# Tuning a nanobody against CutA

The target is the divalent-cation tolerance protein CutA from a Euryarchaeota archaeon, and the binder is a 118-residue nanobody.

Target sequence: MSGQICIIKTTLPGDWLEAEVGAFSQQMLDAGAACVQHSAIRSVYRWEGEVTSSPEWDLQLKIAVSKLQIILTALHQYHPYDTPQIVWTIADSTDEYSEWVSRSTVE

Starting nanobody: QVQLQESGGGLVQPGGSLRLSCAASGFVSEGSVDSWVRQAPGEGREWVSSIKYRNGTTYYADSVKGRFTIARDNVKNTLYLLMDSLKSDDTAVYYCARDDGKSRMRSWGQGTQVTVSS

In silico complex, binder last:
């Protein structure tokens, strides 16, 4: 009836060029992610007692649930932050999409 | 605070080689990423190569892969770009940049000119 996928969210520095975001995304695809989507965002957060607003790239990875640890290792290897946002959720999907996600793994 | 200064640019013939250096001062953490970015006259900036401090992982734009090598001397806090088999397309101002791992702010050098003329 429905399959499952994992969705991982992370961010990258907003003053990176799109080509740099693309290179990072390629590394995630090479590690087995099926799809990487990105968009420009503005993050608001407290830093050292001050409210700060920074441009960032928001990234969303679509992966097979079984690939979570491999992708987390790749994120650790390539991510430019000491303590990056790396959060994930397991999501229901259509069977066709979850099957496509599973077939998109790199050998 | 991080200060970056490039050197080593110049005029070279096609097929030649150059080594660029980027002297850095200031903080480096495990998350730090150092990069080379270039800009030809009238063009937007083009990412060239990056190296991650934590594990020394390198990555390259397709246009330079196999010809350029990024390296870092952690003792001297110096980033290098070794450029071989230079083409006229490589003519640009080359900038080094540092993501320091702790803030979302990137630092830039002032650039060094590389000219490949035939």
């Amino acid at each position: 009836m429905s399959g499952q996928i994992c969705i991982i969210k992370t961010t990258l520095p907003g003053d990176w060029l799109e080509a740099e975001v693309g290179a990072f995304s390629q590394q995630m695809l090479d590690a087995g992610a099926a799809c990487v989507q990105h968009s420009a965002i503005r993050s608001v957060y407290r830093w050292e007692g001050e409210v700060t607003s920074s441009p960032e790239w928001d990234l969303q990875l679509k992966i097979a649930v079984s690939k979570l640890q491999i992708i987390l290792t790749a994120l650790h290897q390539y991510h430019p932050y000491d303590t990056p946002q790396i959060v994930w959720t397991i999501a229901d999907s259509t069977d066709e999409y979850s099957e496509w996600v599973s077939r998109s793994t790199v050998e | 605070q991080v200060q970056l200064q490039e050197s080593g640019g110049g005029l070279v013939q096609p097929g030649g080689s150059l080594r660029l250096s980027c002297a850095a001062s200031g903080f480096v953490s495990e998350g730090s990423v150092d990069s080379w970015v270039r800009q030809a006259p009238g063009e937007g900036r083009e990412w060239v190569s990056s190296i991650k401090y934590r594990n020394g992982t390198t990555y390259y734009a397709d246009s330079v892969k196999g010809r350029f090598t990024i390296a870092r001397d952690n003792v001297k806090n110096t980033l290098y770009l070794l450029m071989d088999s230079l083409k006229s397309d490589d003519t640009a101002v080359y900038y080094c940049a540092r993501d320091d791992g702790k803030s979302r702010m990137r630092s830039w050098g002032q650039g060094t000119q590389v000219t490949v003329s035939s």

The site on CutA mixes acidic residues (D15, E20, E56, D82) with aromatic and nonpolar ones (W16, L17, Y45, Y78, P80, Y81). The nanobody meets it with its three binding loops, CDR1 to CDR3, and part of its framework. Numbering is sequential along each chain, with no antibody scheme.

Structures and binding changes alike are computed, not measured, and reflect a model's assessment of each interface. Every mutant is made from, and compared with, the working design, meaning the best so far.

## R106W

Does predicted binding survive R106W intact?

Result: No, it weakens sharply.

In CDR3, R106 lies against target D15 and W16 and forms a salt bridge with target E20. Tryptophan offers bulk but no charge, and the model cannot place the mutant reliably.

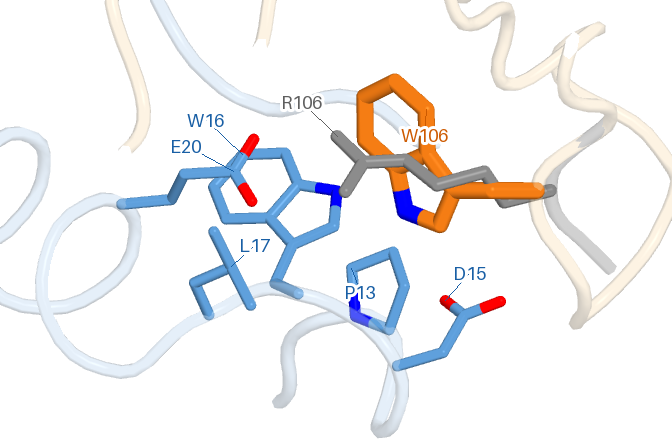
R106W overlaid on the earlier pose, with the old side chain gray, the new one orange, and target residues including D15, W16 and E20 blue. These views use one predicted model apiece and draw its polar contacts as dashes; the text goes by what most predictions agree on, which may be fewer bonds.

## R106K

Does the R106K mutant hold CutA more tightly?

Result: Seemingly not; its predicted grip is far looser.

Lysine keeps the positive charge, yet no dependable binding arrangement emerges. This suggests that arginine's reach or its flat, hydrogen-bonding guanidinium group matters too.

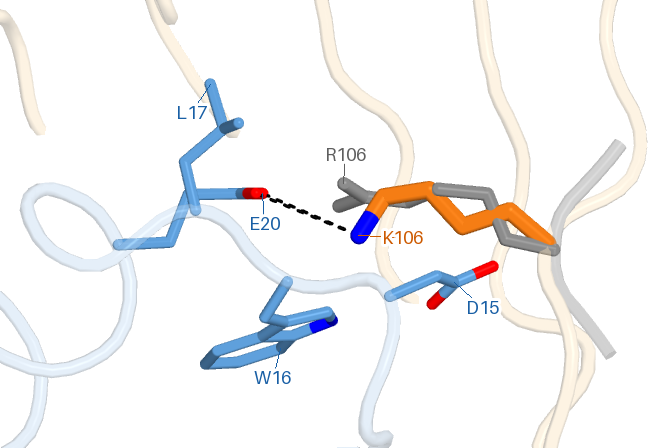
R106K beside target D15, W16 and E20.

## G101Y and R106Y

What do G101Y and R106Y do to predicted affinity?

Result: They reduce it greatly.

Before the change, the backbone of CDR3's G101 hydrogen-bonds to that of target D82. The mutant's placement is uncertain, and losing R106 could explain that without any harm from Y101.

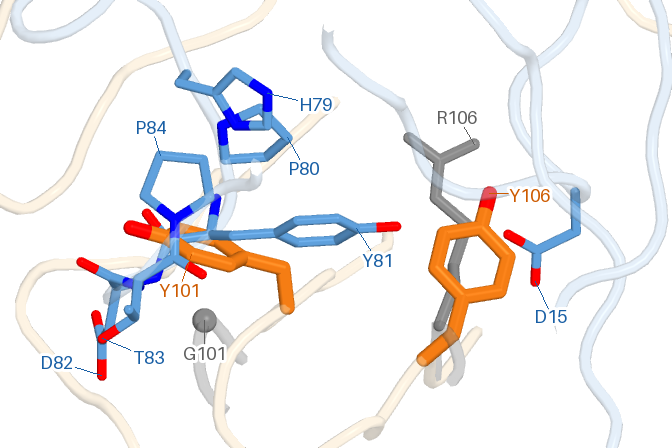
G101Y and R106Y overlaid on the earlier pose, near target D15, P80 and D82.

## S29H and R106I

How does binding fare with S29H and R106I?

Result: Predicted binding is severely impaired.

CDR1's S29 originally hydrogen-bonds to target D82, but the mutant's contacts cannot be read with confidence. Isoleucine cannot form a salt bridge with target E20, a plausible cause, while histidine's share is unknown.

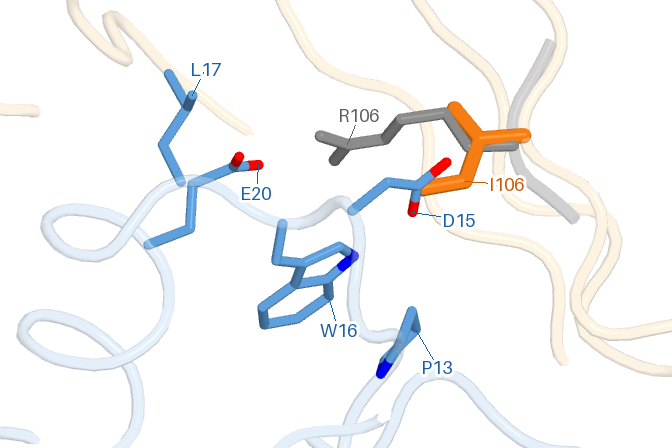
R106I overlaid on the earlier pose, near target D15, W16 and E20.

## K52E and R106E

Does the mutant with K52E and R106E gain or lose affinity?

Result: It is predicted to lose a great deal.

CDR2's K52 touches target Y78 and hydrogen-bonds to the target backbone at H76 and H79. Reversing both charges leaves no trustworthy complex. Repulsion between E106 and target D15 and E20 may contribute.

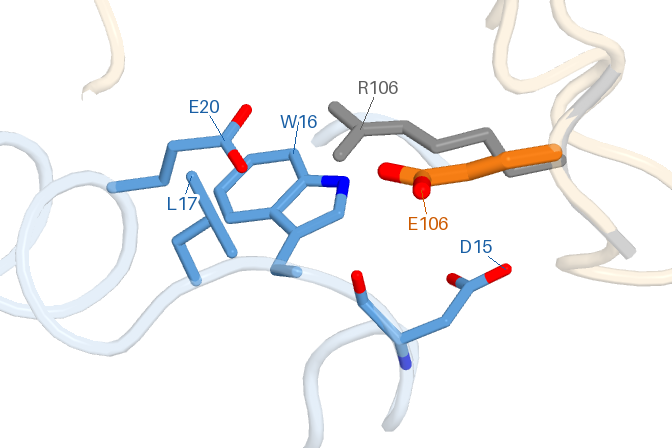
R106E overlaid on the earlier pose, near target D15 and E20.

## G31T

Is the G31T mutant going to bind CutA worse?

Result: No, it is predicted to bind better.

In CDR1, G31 reaches target D82 only through a backbone hydrogen bond. Threonine also bonds to that residue and rests against target Y81 and D82, while the binder's M105 gains contact with target D15. The added surface probably helps, and G31T joins the working design.

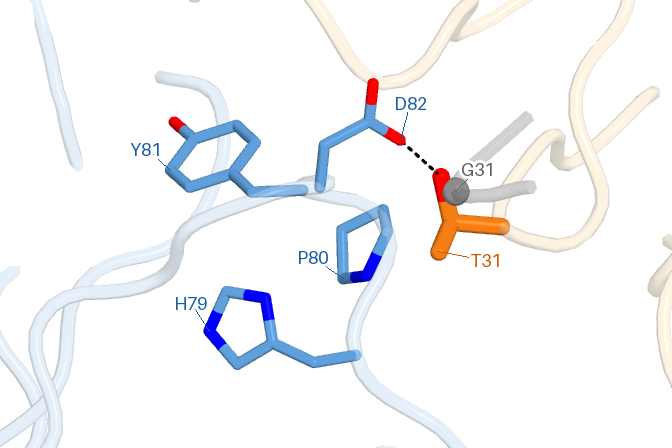
G31T beside target Y81 and D82.

## R106K again

Does predicted binding survive R106K in the current working design?

Result: No, it again falls steeply.

Here R106 also hydrogen-bonds with target D15, alongside its earlier contacts. The lysine mutant still finds no convincing position, reinforcing the idea that charge alone is insufficient.

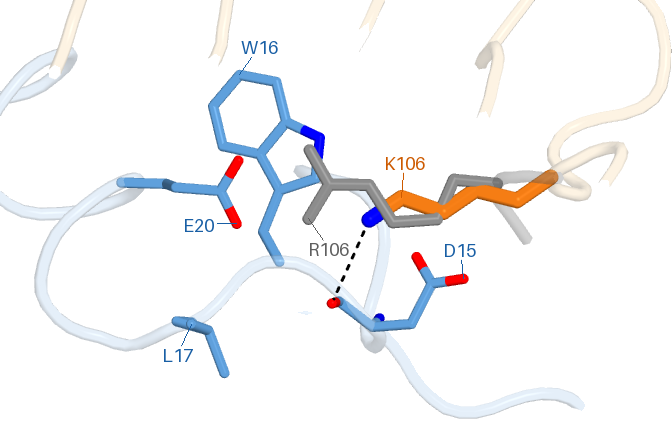
R106K near target D15, W16 and E20.

## G101Y and R104P

Do G101Y and R104P tighten the hold on CutA?

Result: Seemingly not; the modelled grip loosens drastically.

CDR3's R104 nestles against target Y45, S54, E56 and Y81, pairing its charge with that glutamate. Proline lacks this reach and constrains the backbone, while Y101 may disturb the bond to target D82. With the new pose uncertain, neither can be singled out.

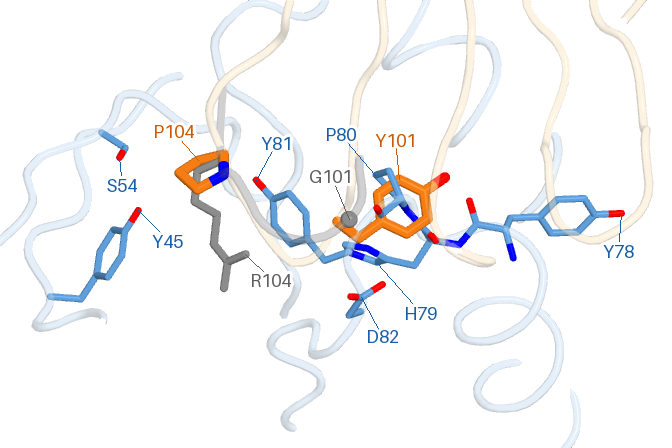
G101Y and R104P overlaid on the earlier pose, near target Y45, Y81 and D82.

## T57V

What does T57V do to predicted affinity?

Result: It leaves it about the same.

CDR2's T57 only grazes target Y78. Valine, similarly shaped but nonpolar, makes fuller contact without evident benefit, so the working design keeps threonine.

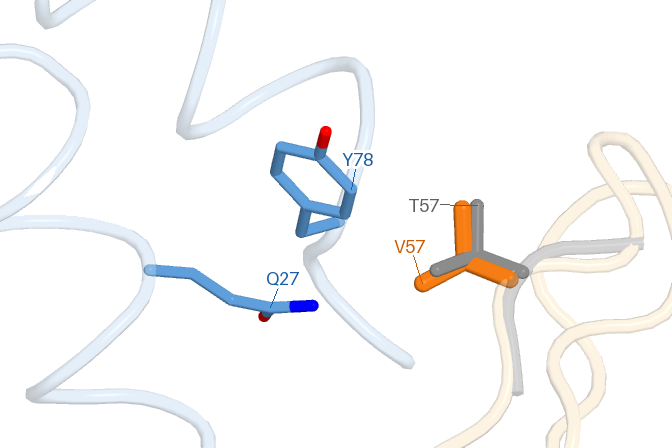
T57V beside target Q27 and Y78.

## Y59F and G101L

What is the binding outcome of Y59F with G101L?

Result: Predicted binding is impaired.

In CDR2, F59 keeps tyrosine's contacts with target Q27 and Y78 and adds target A23. L101 touches target D82 but loses glycine's backbone bond to it. The binder's S29 and T31 lose their bonds to that aspartate too, although its K52 gains target backbone bonds. Disruption around target D82 is a possible cause, but neither mutation is isolated.

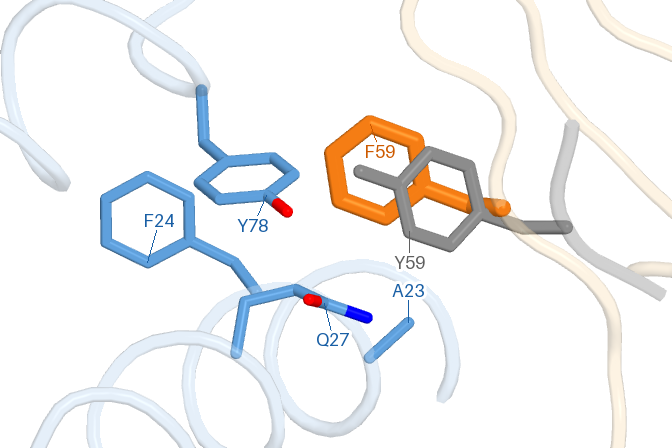
Y59F beside target A23, Q27 and Y78.

## M105P

Does M105P gain or lose affinity against the working design?

Result: It loses predicted affinity.

CDR3's M105 leans on target D15 and P55, whereas proline only brushes the former. The binder's S29 and T31 also release target D82, while new bonds to the target backbone form elsewhere. Lost packing or a stiffened loop may be responsible.

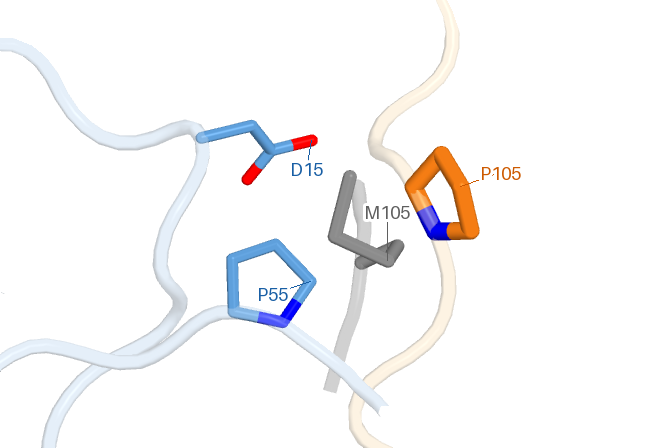
M105P beside target D15 and P55.

## S50K

Is the S50K mutant expected to bind worse?

Result: Yes, far worse.

CDR2's S50 makes only glancing contact with target E20. Lysine might seem a natural partner for that acid, but the model settles on no reliable complex. Perhaps the long side chain lacks room.

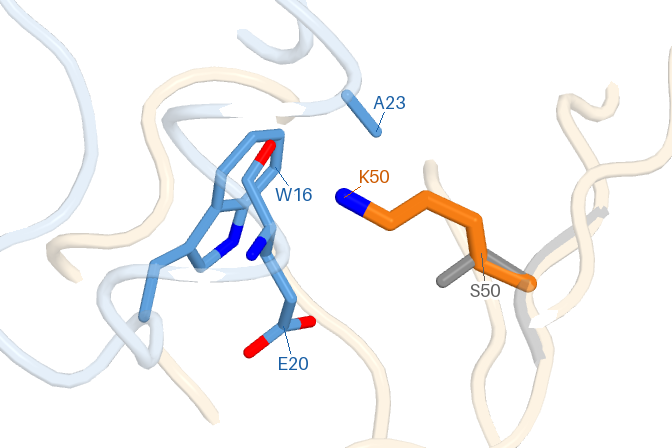
S50K overlaid on the earlier pose, near target W16, E20 and A23.

## T31G and R104T

Does predicted binding come through T31G and R104T intact?

Result: No, it weakens.

Position 31 reverts to just a backbone bond with target D82. T104 hydrogen-bonds to target S54 and the backbone of target G14, and touches target E56 without a salt bridge. Either mutation could contribute to the decline.

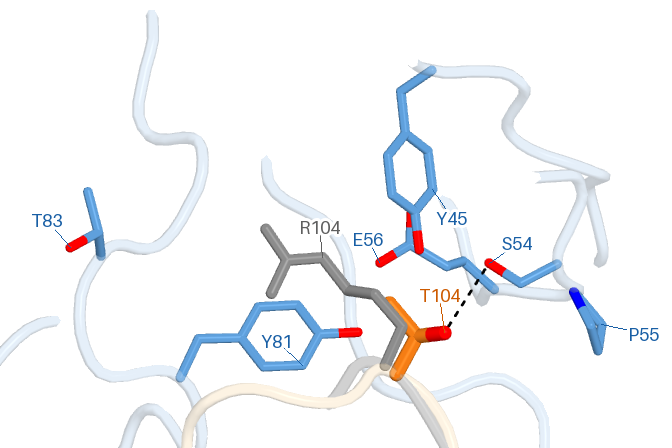
R104T beside target S54, E56 and Y81.

## R104M

Does the R104M mutant grip CutA more firmly?

Result: Seemingly not; its computed hold is much weaker.

Methionine still meets target Y45, S54, E56 and Y81, but the salt bridge disappears. Because the packing partners are unchanged, this points to arginine's charge as important.

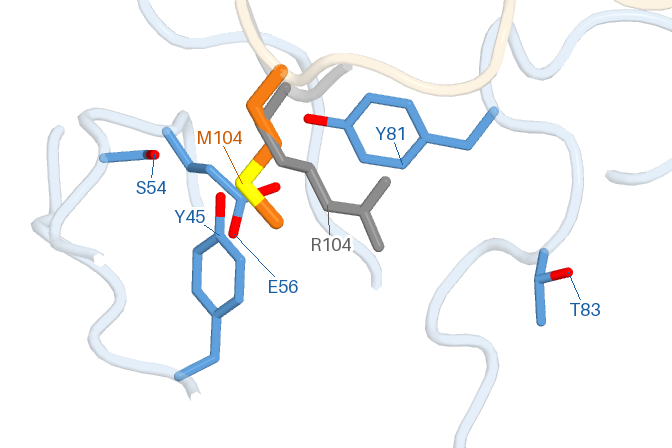
R104M among target Y45, S54, E56 and Y81.

## S50T and R104N

What do S50T and R104N do to expected affinity?

Result: They cut it sharply.

T50, like serine, scarcely reaches target E20. N104 hydrogen-bonds to target Y45, S54 and Y81, but these neutral bonds apparently cannot replace the salt bridge to target E56. The contacts do not explain why the mutant carrying T104 suffers less.

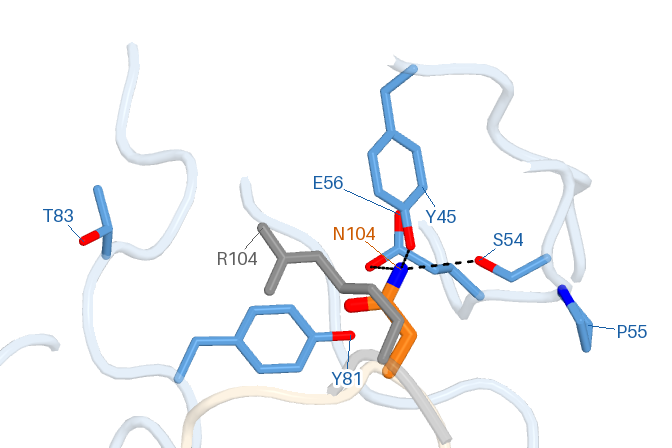
R104N among target Y45, S54, E56 and Y81.

## E30S and D99N

How does binding respond to E30S and D99N?

Result: Predicted binding improves.

CDR1's position 30 has no lasting target contact before or after. In CDR3, N99 preserves aspartate's hydrogen bond and packing with target W16 while removing a negative charge near target D15. Both mutations may ease repulsion from this acidic site, so neither gets sole credit. Both enter the working design.

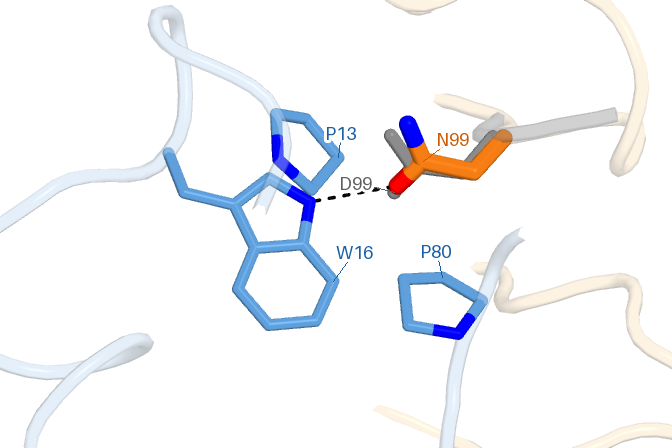
D99N near target P13, W16 and P80.

## K52L

Does the K52L mutant gain or lose affinity?

Result: It gains predicted affinity.

Leucine keeps the contact with target Y78 but gives up lysine's bond to the backbone of target H79. The binder's R54 now bonds to the target backbone at H76 and Q77, and its S32 does so at target P80. Meanwhile, its S29 and T31 lose their bonds to target D82, and T31 leaves target Y81. The gain may come from a nonpolar neighbor suiting the tyrosine ring, or from this rearrangement. K52L is carried forward.

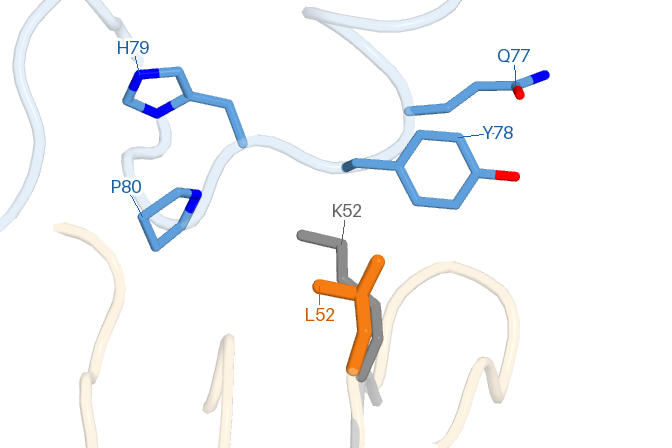
K52L beside target Q77, Y78 and H79.

## R106Q

Is the R106Q mutant going to bind worse?

Result: Yes, the prediction is far worse.

R106 now forms salt bridges with target D15 and E20 while lying against target W16. Glutamine can hydrogen-bond but is shorter and neutral, which may explain why no credible pose remains.

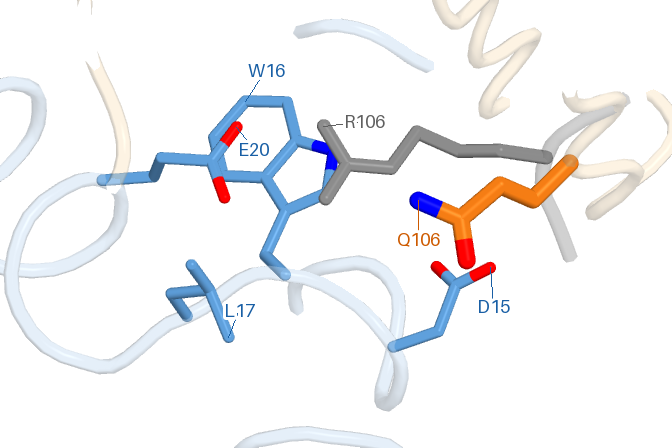
R106Q overlaid on the earlier pose, near target D15, W16 and E20.

## The final design

The best design carries E30S, G31T, K52L and D99N. It is predicted to bind far better than the starting nanobody, with a confidently modelled interface.

Final sequence: QVQLQESGGGLVQPGGSLRLSCAASGFVSSTSVDSWVRQAPGEGREWVSSILYRNGTTYYADSVKGRFTIARDNVKNTLYLLMDSLKSDDTAVYYCARNDGKSRMRSWGQGTQVTVSS

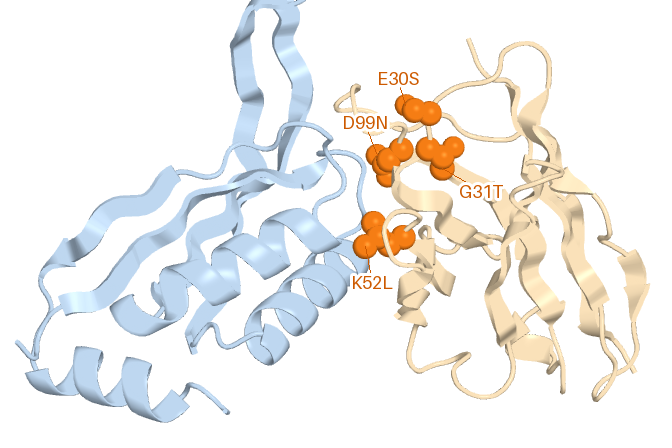
The final complex, with CutA pale blue, the nanobody pale orange, and side chains that differ from the start as orange spheres.

## What CutA wants from a binder

Above all, the predictions favor two CDR3 arginines, each meeting both acidic and aromatic surface. R106 engages target D15, W16 and E20, and even lysine cannot stand in. R104 pairs with target E56 beside target Y45 and Y81. Around them, the favored design keeps M105 against target D15 and P55, and G101 and K102 at target D82, although G101 is never changed alone and K102 is untested.

Elsewhere, the predictions prefer leucine at binder position 52 beside target Y78, and accept threonine or valine at 57. Threonine at 31 helps when introduced, though its contacts do not persist. Neutral residues at 30 and 99 are favored as a pair.

They argue against replacing either arginine, putting proline at 105, or placing lysine at 50. Even on this acidic surface, positive charge seems to help only where its shape and position fit.